Side-chain changes in an antibody Fv designed against toluene-4-monooxygenase system protein B

The target is protein B of the bacterial toluene-4-monooxygenase system. The site is an acidic surface formed mostly by loops, where carboxylates lie among exposed backbone groups and nonpolar side chains. All structures and outcomes here are computed, so each ranking reflects a prediction and no affinity has been measured.

Target sequence: MALFPISSKFDGDFVLKLVAVDSENTIDEVAAAAAEHSVGIHVADQPGKVSRARAEGATEPFPRDMKLSETGLEPTDTVEFYFSEV

Starting Fv: VH: QVQLQQSGPRLVRPSQTLSLTCAISGDSVTRKKVAWSWIRQSPSRGLEWLGRTYYNLSLRNDYAVSVKSRITVNPDTSRNQFTLQLNSVTPEDTALYYCARIPLLARRSPEEYKNYWGQGTLVTVSS VL: QSALTQPASVSGSPGQSITISCTGTSSDVGDLDYVNWYQQHPDKAPKVLLYEASKRASGVSSRFSGSKSGNTASLTISGLQAEDQADYHCSSYASGYAWVFGGGTKLTVL

Folding the sequences together gives this model.
């Protein structure tokens, strides 16, 4: 377990936000942490949708149950988050 | 010019440990954003991912559930290689074994998606 | 009993297009997360053609294209050539931190 800061680029937010997460968090847990910094502040909530994460510039999201350490992301990498249909 | 060269015995007795080595040239086993992987192929099961090693903050290993209790994959930075150890083998472990360098999902350059595979080592497990 | 099902064989004539399917058979593969396609000629290691379902790997001809819908991914090869005769494999991430392959498809060019 290790502190793993990421730079969150949440779709609809105009500011990148540093989000502290853990290397053993699942992608779902990372997305929830990122949402706490953006949703209800600069990004409208979208109930019934899921927040997904992808590498900066990628088209496919990381699998939701994958651990952050398994993705190949490094601390301070930018991670894109967006709402997706369930 | 990345090249992967495999070595190891081609015959292993049941209950023994299968050990294979994959030597790397043109790259480093510590290269970020890639994983050093073992995949095997048999007529009955086709291609089968076994496990990988990579560096992300520290040394990481991921293993297929089917072999997790028997497998170890280790890098060797001093010799720029990585190894497969598969314990307690049975004839069902008979296969063509490949090593490969495969990008992690969070790679730095999307236009440079390449795999590099070793030449393959046919390992027979029999008495 | 692979989690990914492919047809055992397909065939086509030079100049035609063919499609090879890869269908998830369990919830462990979800919506076919991170599908790759591989070409394998006899006595050779697999060569990656597509990653992320539809993106071409470096140096791969635009004759190879991919798509995904629901629990099925598809590889399409247009303008078939004799050199396309090979085995084709799909792969996906599966729940539980595993990577799985389909059973493979033998393409014959007639």
């Amino acid at each position: 377990m290790a502190l793993f800061p990421i730079s969150s680029k949440f779709d609809g937010d105009f500011v990148l936000k540093l989000v502290a997460v853990d290397s053993e968090n699942t992608i779902d847990e990372v997305a929830a942490a990122a949402a706490e910094h953006s949703v209800g502040i600069h990004v409208a909530d979208q109930p019934g949708k899921v927040s997904r994460a992808r590498a900066e510039g990628a088209t496919e999201p990381f699998p939701r149950d994958m651990k952050l350490s398994e993705t190949g992301l490094e601390p301070t990498d930018t991670v894109e988050f967006y709402f997706s249909e369930v | 010019q990345v090249q992967l060269q495999q070595s190891g015995p081609r015959l292993v007795r049941p209950s023994q440990t299968l050990s294979l080595t994959c030597a790397i040239s043109g790259d480093s086993v510590t290269r970020k954003k890639v994983a050093w992987s073992w995949i095997r192929q048999s007529p009955s099961r086709g291609l089968e991912w076994l496990g990988r090693t990579y560096y992300n903050l520290s040394l990481r290993n991921d293993y297929a559930v089917s072999v997790k209790s028997r497998i170890t994959v280790n890098p060797d930075t001093s010799r720029n290689q990585f190894t497969l150890q598969l314990n307690s083998v049975t004839p069902e472990d008979t296969a063509l074994y490949y090593c490969a360098r495969i990008p992690l999902l969070a790679r730095r350059s999307p236009e440079e998606y390449k795999n590099y595979w070793g030449q393959g080592t046919l390992v027979t497990v029999s008495s | 009993q692979s989690a990914l099902t492919q047809p055992a064989s397909v065939s086509g004539s030079p100049g035609q297009s063919i499609t090879i399917s890869c269908t998830g058979t369990s919830s462990d593969v979800g919506d076919l997360d991170y599908v790759n396609w591989y070409q394998q000629h006899p006595d050779k290691a697999p060569k990656v053609l597509l990653y992320e379902a539809s993106k071409r790997a470096s140096g791969v001809s635009s004759r190879f294209s991919g798509s995904k819908s629901g629990n099925t991914a598809s590889l399409t090869i247009s303008g078939l050539q004799a050199e396309d005769q090979a085995d084709y494999h799909c792969s996906s991430y599966a729940s539980g931190y595993a990577w799985v392959f389909g059973g493979g498809t033998k393409l014959t060019v007639l």

Binder residues are marked HC (heavy chain) or LC (light chain) and numbered sequentially along each chain, without an antibody numbering scheme. Each variant is compared with the template, the best design up to that point, which is initially the starting Fv.

The variant HC p.Arg60Ser/p.Leu104Lys with LC p.Tyr97Phe ranks far lower. In the template, HC Arg60 forms a salt bridge with target Glu24, HC Leu104 lies against target Gly72, and LC Tyr97 hydrogen-bonds to the backbone of target Asp65. The variant cannot be placed reliably on the target, so its contacts are unknown and the loss cannot be assigned to one change.

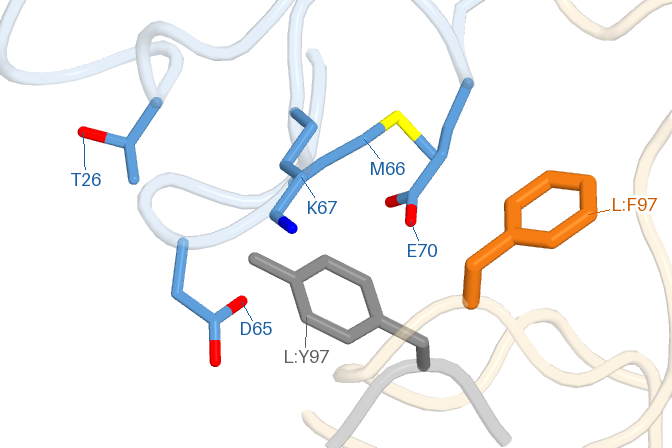
LC p.Tyr97Phe near target Asp65, Met66, Lys67 and Glu70, with the old side chain in gray, the new one in orange and target residues in blue. The close-ups each come from a single predicted structure, whose polar contacts are dashed; a bond that most other predictions lack is treated as absent in the text.

HC p.Tyr113Leu/p.Lys114Gln with LC p.Ser95Lys is predicted to bind better and becomes the template. Neither HC position has a steady target contact before or after. LC Ser95 hydrogen-bonds to target Asp65, whereas the lysine only grazes it. Nearby, LC Asp33 gains contact with target Pro63 and LC Tyr34 adds a backbone hydrogen bond to target Glu60, although LC Glu52 now approaches that like charge. A lysine may suit this acidic surface, but its contribution is not isolated.

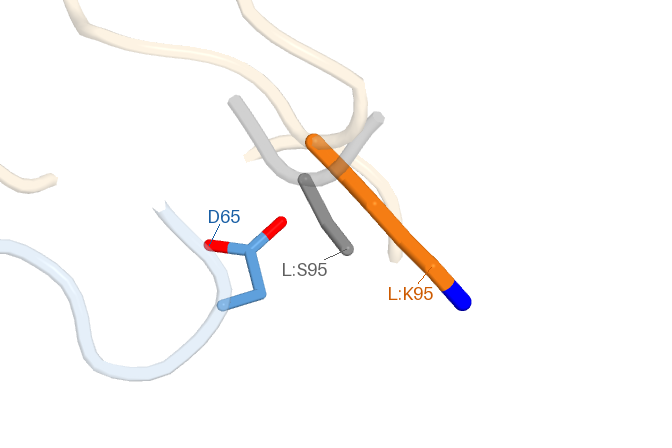
LC p.Ser95Lys beside target Asp65.

With HC p.Arg60Ser and LC p.Glu52Arg/p.Tyr93Asn, predicted affinity falls steeply. The template uses HC Arg60 to pair with target Glu24, and LC Tyr93 to cover target Pro63 and Met66 and hydrogen-bond to Asp65. No dependable pose emerges for the variant. Losing these interactions may outweigh any relief of the repulsion between LC Glu52 and target Glu60.

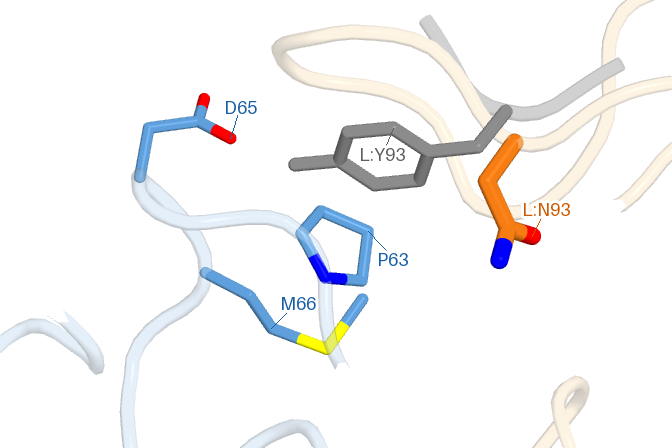
LC p.Tyr93Asn, laid onto the template's pose, with target Pro63, Asp65 and Met66.

HC p.Ala106Gly gives a predicted loss. This CDR-H3 residue keeps its main-chain hydrogen bond with target Thr71, but without the methyl group it no longer rests on target Gly72 and Leu73. Hydrogen bonds from HC Arg52 to the target Glu70 backbone and from LC Tyr93 to target Asp65 also disappear. The methyl probably both fills space and restrains the loop.

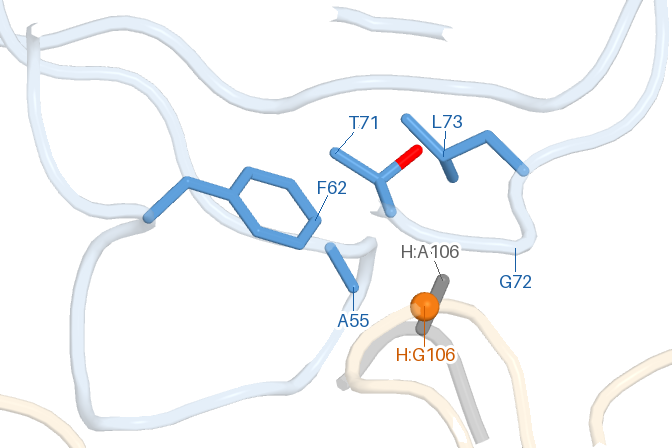
HC p.Ala106Gly with target Phe62, Thr71, Gly72 and Leu73.

HC p.Asn56Val, in CDR-H2, ranks higher and is carried forward. The asparagine hydrogen-bonds to the backbone of target Ser69 and Leu73, while valine instead meets the ring of target Phe4. Nonpolar contact appears to be worth more here, perhaps because an amide must shed bound water before it can form those bonds.

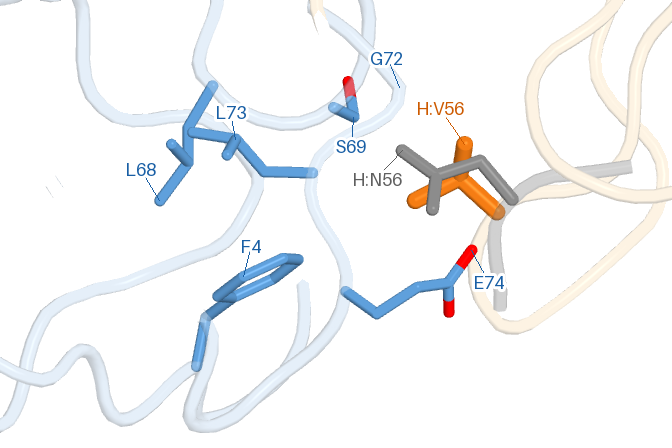
HC p.Asn56Val with target Phe4, Ser69, Gly72 and Leu73.

At the next position, HC p.Leu57Phe is predicted to bind much worse. Leucine lies against target Phe4 and Pro75. The phenylalanine keeps Pro75 but exchanges Phe4 for target Ala2, and HC Lys32 loses its salt bridge with target Glu74. A larger, flat ring may fit this patch less well than a branched aliphatic chain.

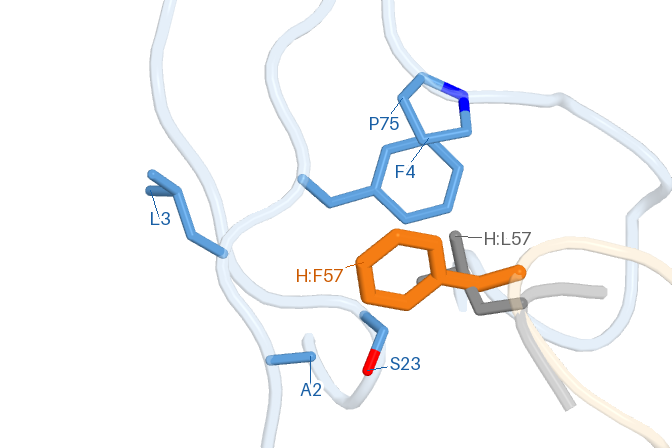
HC p.Leu57Phe with target Ala2, Phe4 and Pro75.

HC p.Leu105Pro produces a large predicted loss. Leucine contacts target Phe62 and Met66, and its backbone hydrogen-bonds to that of target Thr71. Proline retains the nonpolar contacts but loses the bond, and LC Tyr34 and LC Tyr93 also lose hydrogen bonds to the target. Proline has no amide hydrogen and restricts backbone geometry, either of which could disturb the seating of CDR-H3.

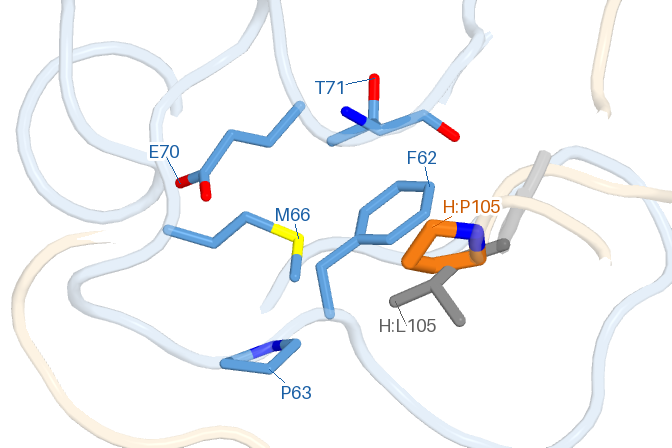
HC p.Leu105Pro with target Phe62, Met66 and Thr71.

HC p.Ala106Gly, now made in the template containing HC Val56, ranks far lower. The alanine again bonds to the target Thr71 backbone and touches Gly72 and Leu73, but this time the glycine variant has no reliable placement. The result agrees with the earlier inference that the methyl group helps seat the loop.

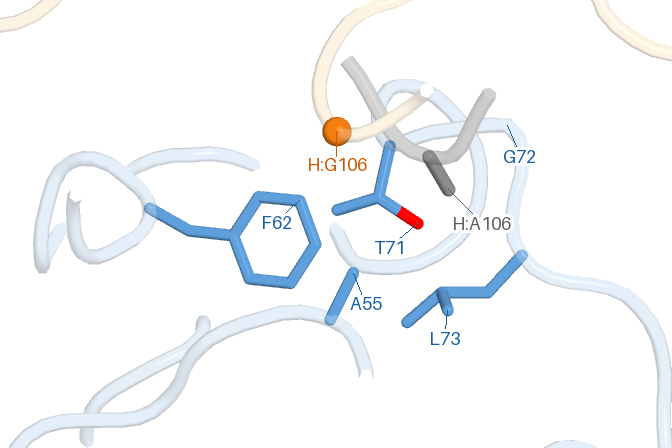
HC p.Ala106Gly near target Thr71, Gly72 and Leu73.

LC p.Lys95Arg leaves predicted binding essentially unchanged, and the template keeps lysine. Both side chains only brush target Asp65. The positive charge is conserved and the guanidinium group finds no firm partner, which suggests that this CDR-L3 position scarcely distinguishes the two.

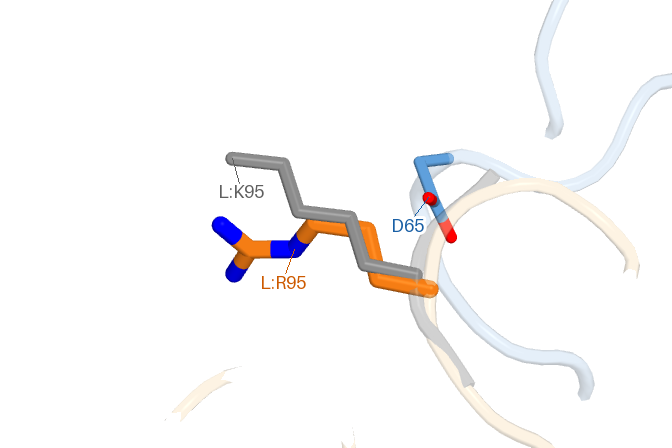
LC p.Lys95Arg beside target Asp65.

With HC p.Leu57Tyr, predicted binding is greatly reduced. Tyrosine stays against target Pro75 but gives up the contact that leucine makes with target Phe4. Both aromatic replacements thus rank far below leucine as single changes, which points to ring size or shape more than to the hydroxyl group.

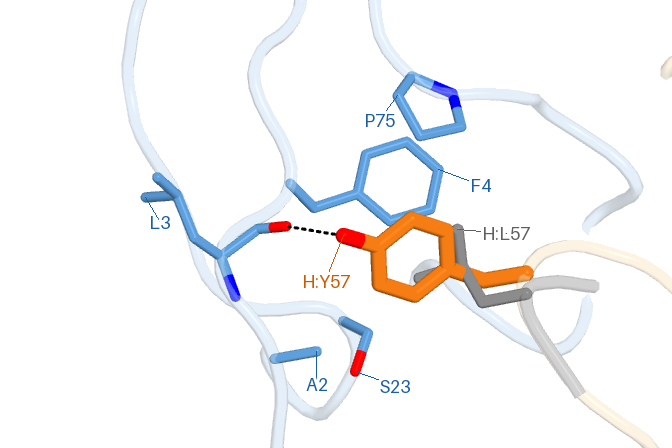
HC p.Leu57Tyr with target Ala2, Phe4 and Pro75.

The combination HC p.Ala35Ser/p.Leu57Phe/p.Leu105Pro is predicted to bind far worse. HC position 35 has no steady target contact with either side chain. HC Phe57 here reaches target Phe4 as well as Ala2 and Pro75, while HC Pro105 again lacks the backbone bond to target Thr71. The phenylalanine and proline each give a large predicted loss alone, so the result says little about the serine.

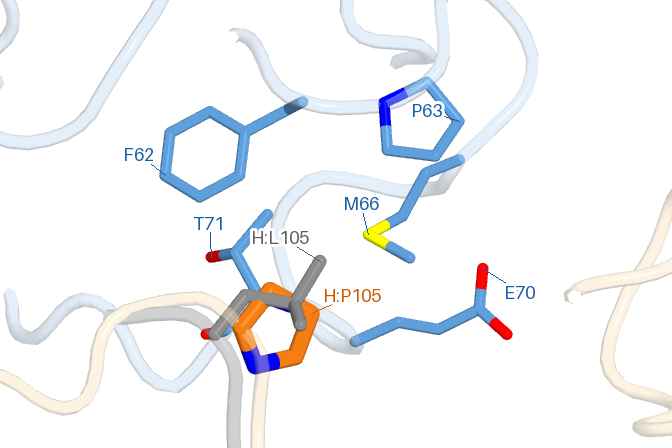
HC p.Leu105Pro near target Phe62, Pro63, Met66 and Thr71.

For HC p.Leu57Phe/p.Leu105Pro/p.Ala106Gly, predicted affinity falls sharply. The modelled pose is too uncertain for contacts to be read. Each change ranks lower on its own, and together they alter both CDR-H3 residues that pair with the target Thr71 backbone, along with the leucine that meets target Phe4 and Pro75.

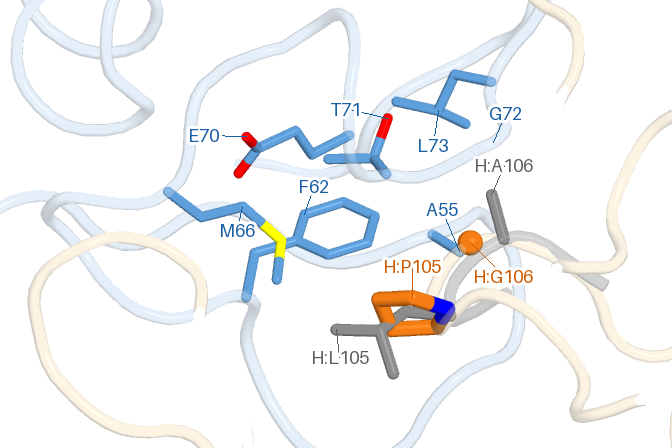
HC p.Leu105Pro/p.Ala106Gly with target Phe62, Met66, Thr71, Gly72 and Leu73.

HC p.Arg52Ser ranks far lower. The arginine makes only marginal contact with target Glu70 in this template, and the variant yields no trustworthy pose, so the contacts do not explain the size of the effect. One possibility is that the positive charge offsets repulsion between target Glu70 and HC Asp62, which lie close together in the starting model.

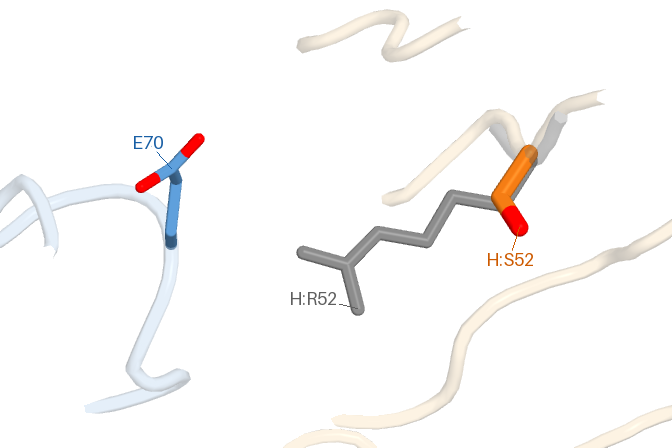
HC p.Arg52Ser, laid onto the template's pose, beside target Glu70.

HC p.Leu104Ser brings a predicted gain and enters the template. Leucine sits against target Gly72, whereas serine only skims Gly72 and Thr71. HC Lys33 now lies against target Gly72 instead of hydrogen-bonding to its backbone. The contacts offer no clear explanation, although a small polar residue may be easier to accommodate beside this loop.

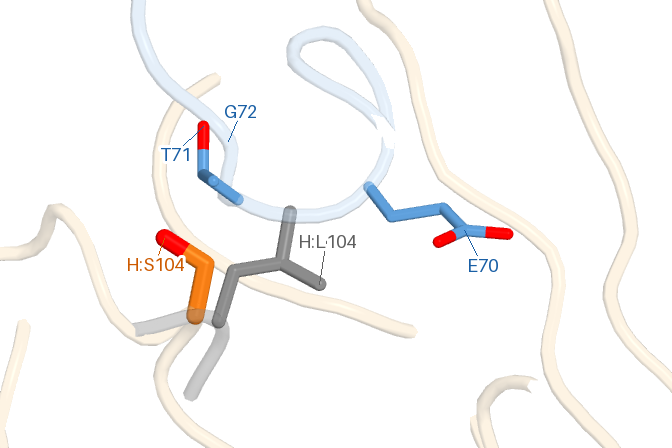
HC p.Leu104Ser with target Glu70, Thr71 and Gly72.

With HC p.Tyr55Ser/p.Ser104Thr and LC p.Tyr97Phe, predicted binding is about the same, and the template is retained. HC position 55 remains at the fringe of target Glu74, and HC Thr104 takes up contact with target Gly72 as HC Lys33 loses it. LC Phe97 covers target Met66 and Glu70 just as tyrosine does. The tyrosine hydroxyl therefore seems dispensable there, although opposing effects among the changes could cancel.

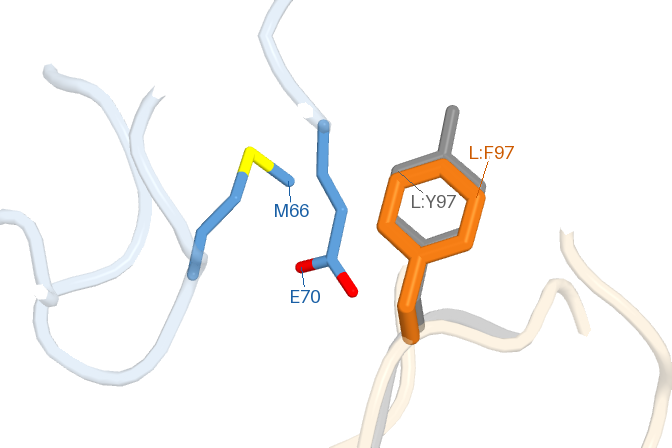
LC p.Tyr97Phe with target Met66 and Glu70.

LC p.Tyr97Arg is predicted to bind worse. Arginine forms a salt bridge with target Glu70, but it gives up the ring's contact with target Met66 and brings a positive charge near target Lys67. HC Lys33 also loses contact with target Gly72. Even on an acidic target, a new ion pair apparently need not repay lost nonpolar contact and local repulsion.

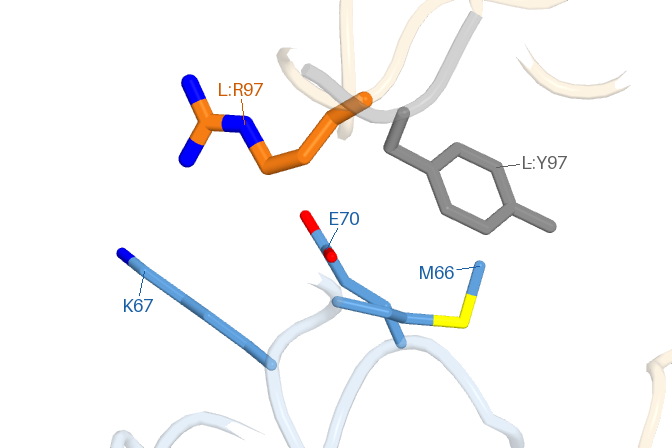
LC p.Tyr97Arg with target Met66, Lys67 and Glu70.

The best design overall carries HC p.Asn56Val/p.Leu104Ser/p.Tyr113Leu/p.Lys114Gln and LC p.Ser95Lys. It is predicted to bind far better than the starting Fv, and its interface is modelled with confidence.

Final design: VH: QVQLQQSGPRLVRPSQTLSLTCAISGDSVTRKKVAWSWIRQSPSRGLEWLGRTYYVLSLRNDYAVSVKSRITVNPDTSRNQFTLQLNSVTPEDTALYYCARIPSLARRSPEELQNYWGQGTLVTVSS VL: QSALTQPASVSGSPGQSITISCTGTSSDVGDLDYVNWYQQHPDKAPKVLLYEASKRASGVSSRFSGSKSGNTASLTISGLQAEDQADYHCSSYAKGYAWVFGGGTKLTVL

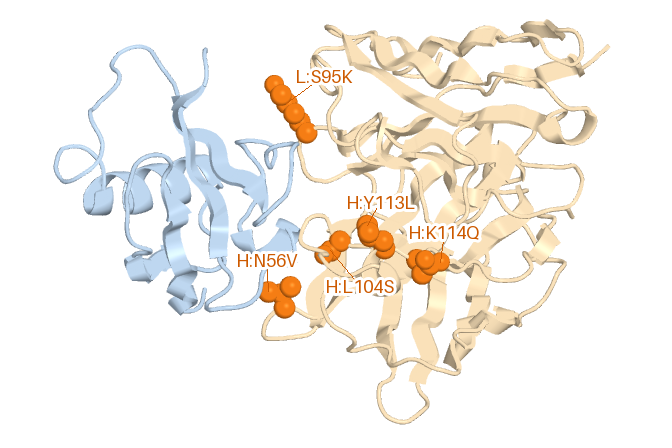
The final complex, with the target in pale blue, the binder in pale orange and side chains that differ from the start as orange spheres.

For this target, the predictions favor a CDR-H3 that pairs with the backbone of target Thr71, with HC Leu105 against target Phe62 and Met66, HC Ala106 against target Gly72 and Leu73, and a small polar residue at HC position 104. In CDR-H2 they favor branched aliphatic side chains, HC Val56 and HC Leu57, over the patch formed by target Phe4 and Pro75. Aromatic rings carry the light-chain side: LC Tyr34 and LC Tyr93 meet target Pro63, and tyrosine, or probably phenylalanine, suits LC position 97 beside target Met66.

Basic residues complete the modelled interface, with HC Lys32, Lys33, Arg60 and Arg108 pairing with target Glu74, Asp77, Glu24 and Glu56, respectively, although none is tested alone. HC Arg52 is favored despite its modest contact with target Glu70. The predictions argue against serine at HC 52, phenylalanine or tyrosine at HC 57, proline at HC 105, glycine at HC 106, and arginine in place of the ring at LC 97.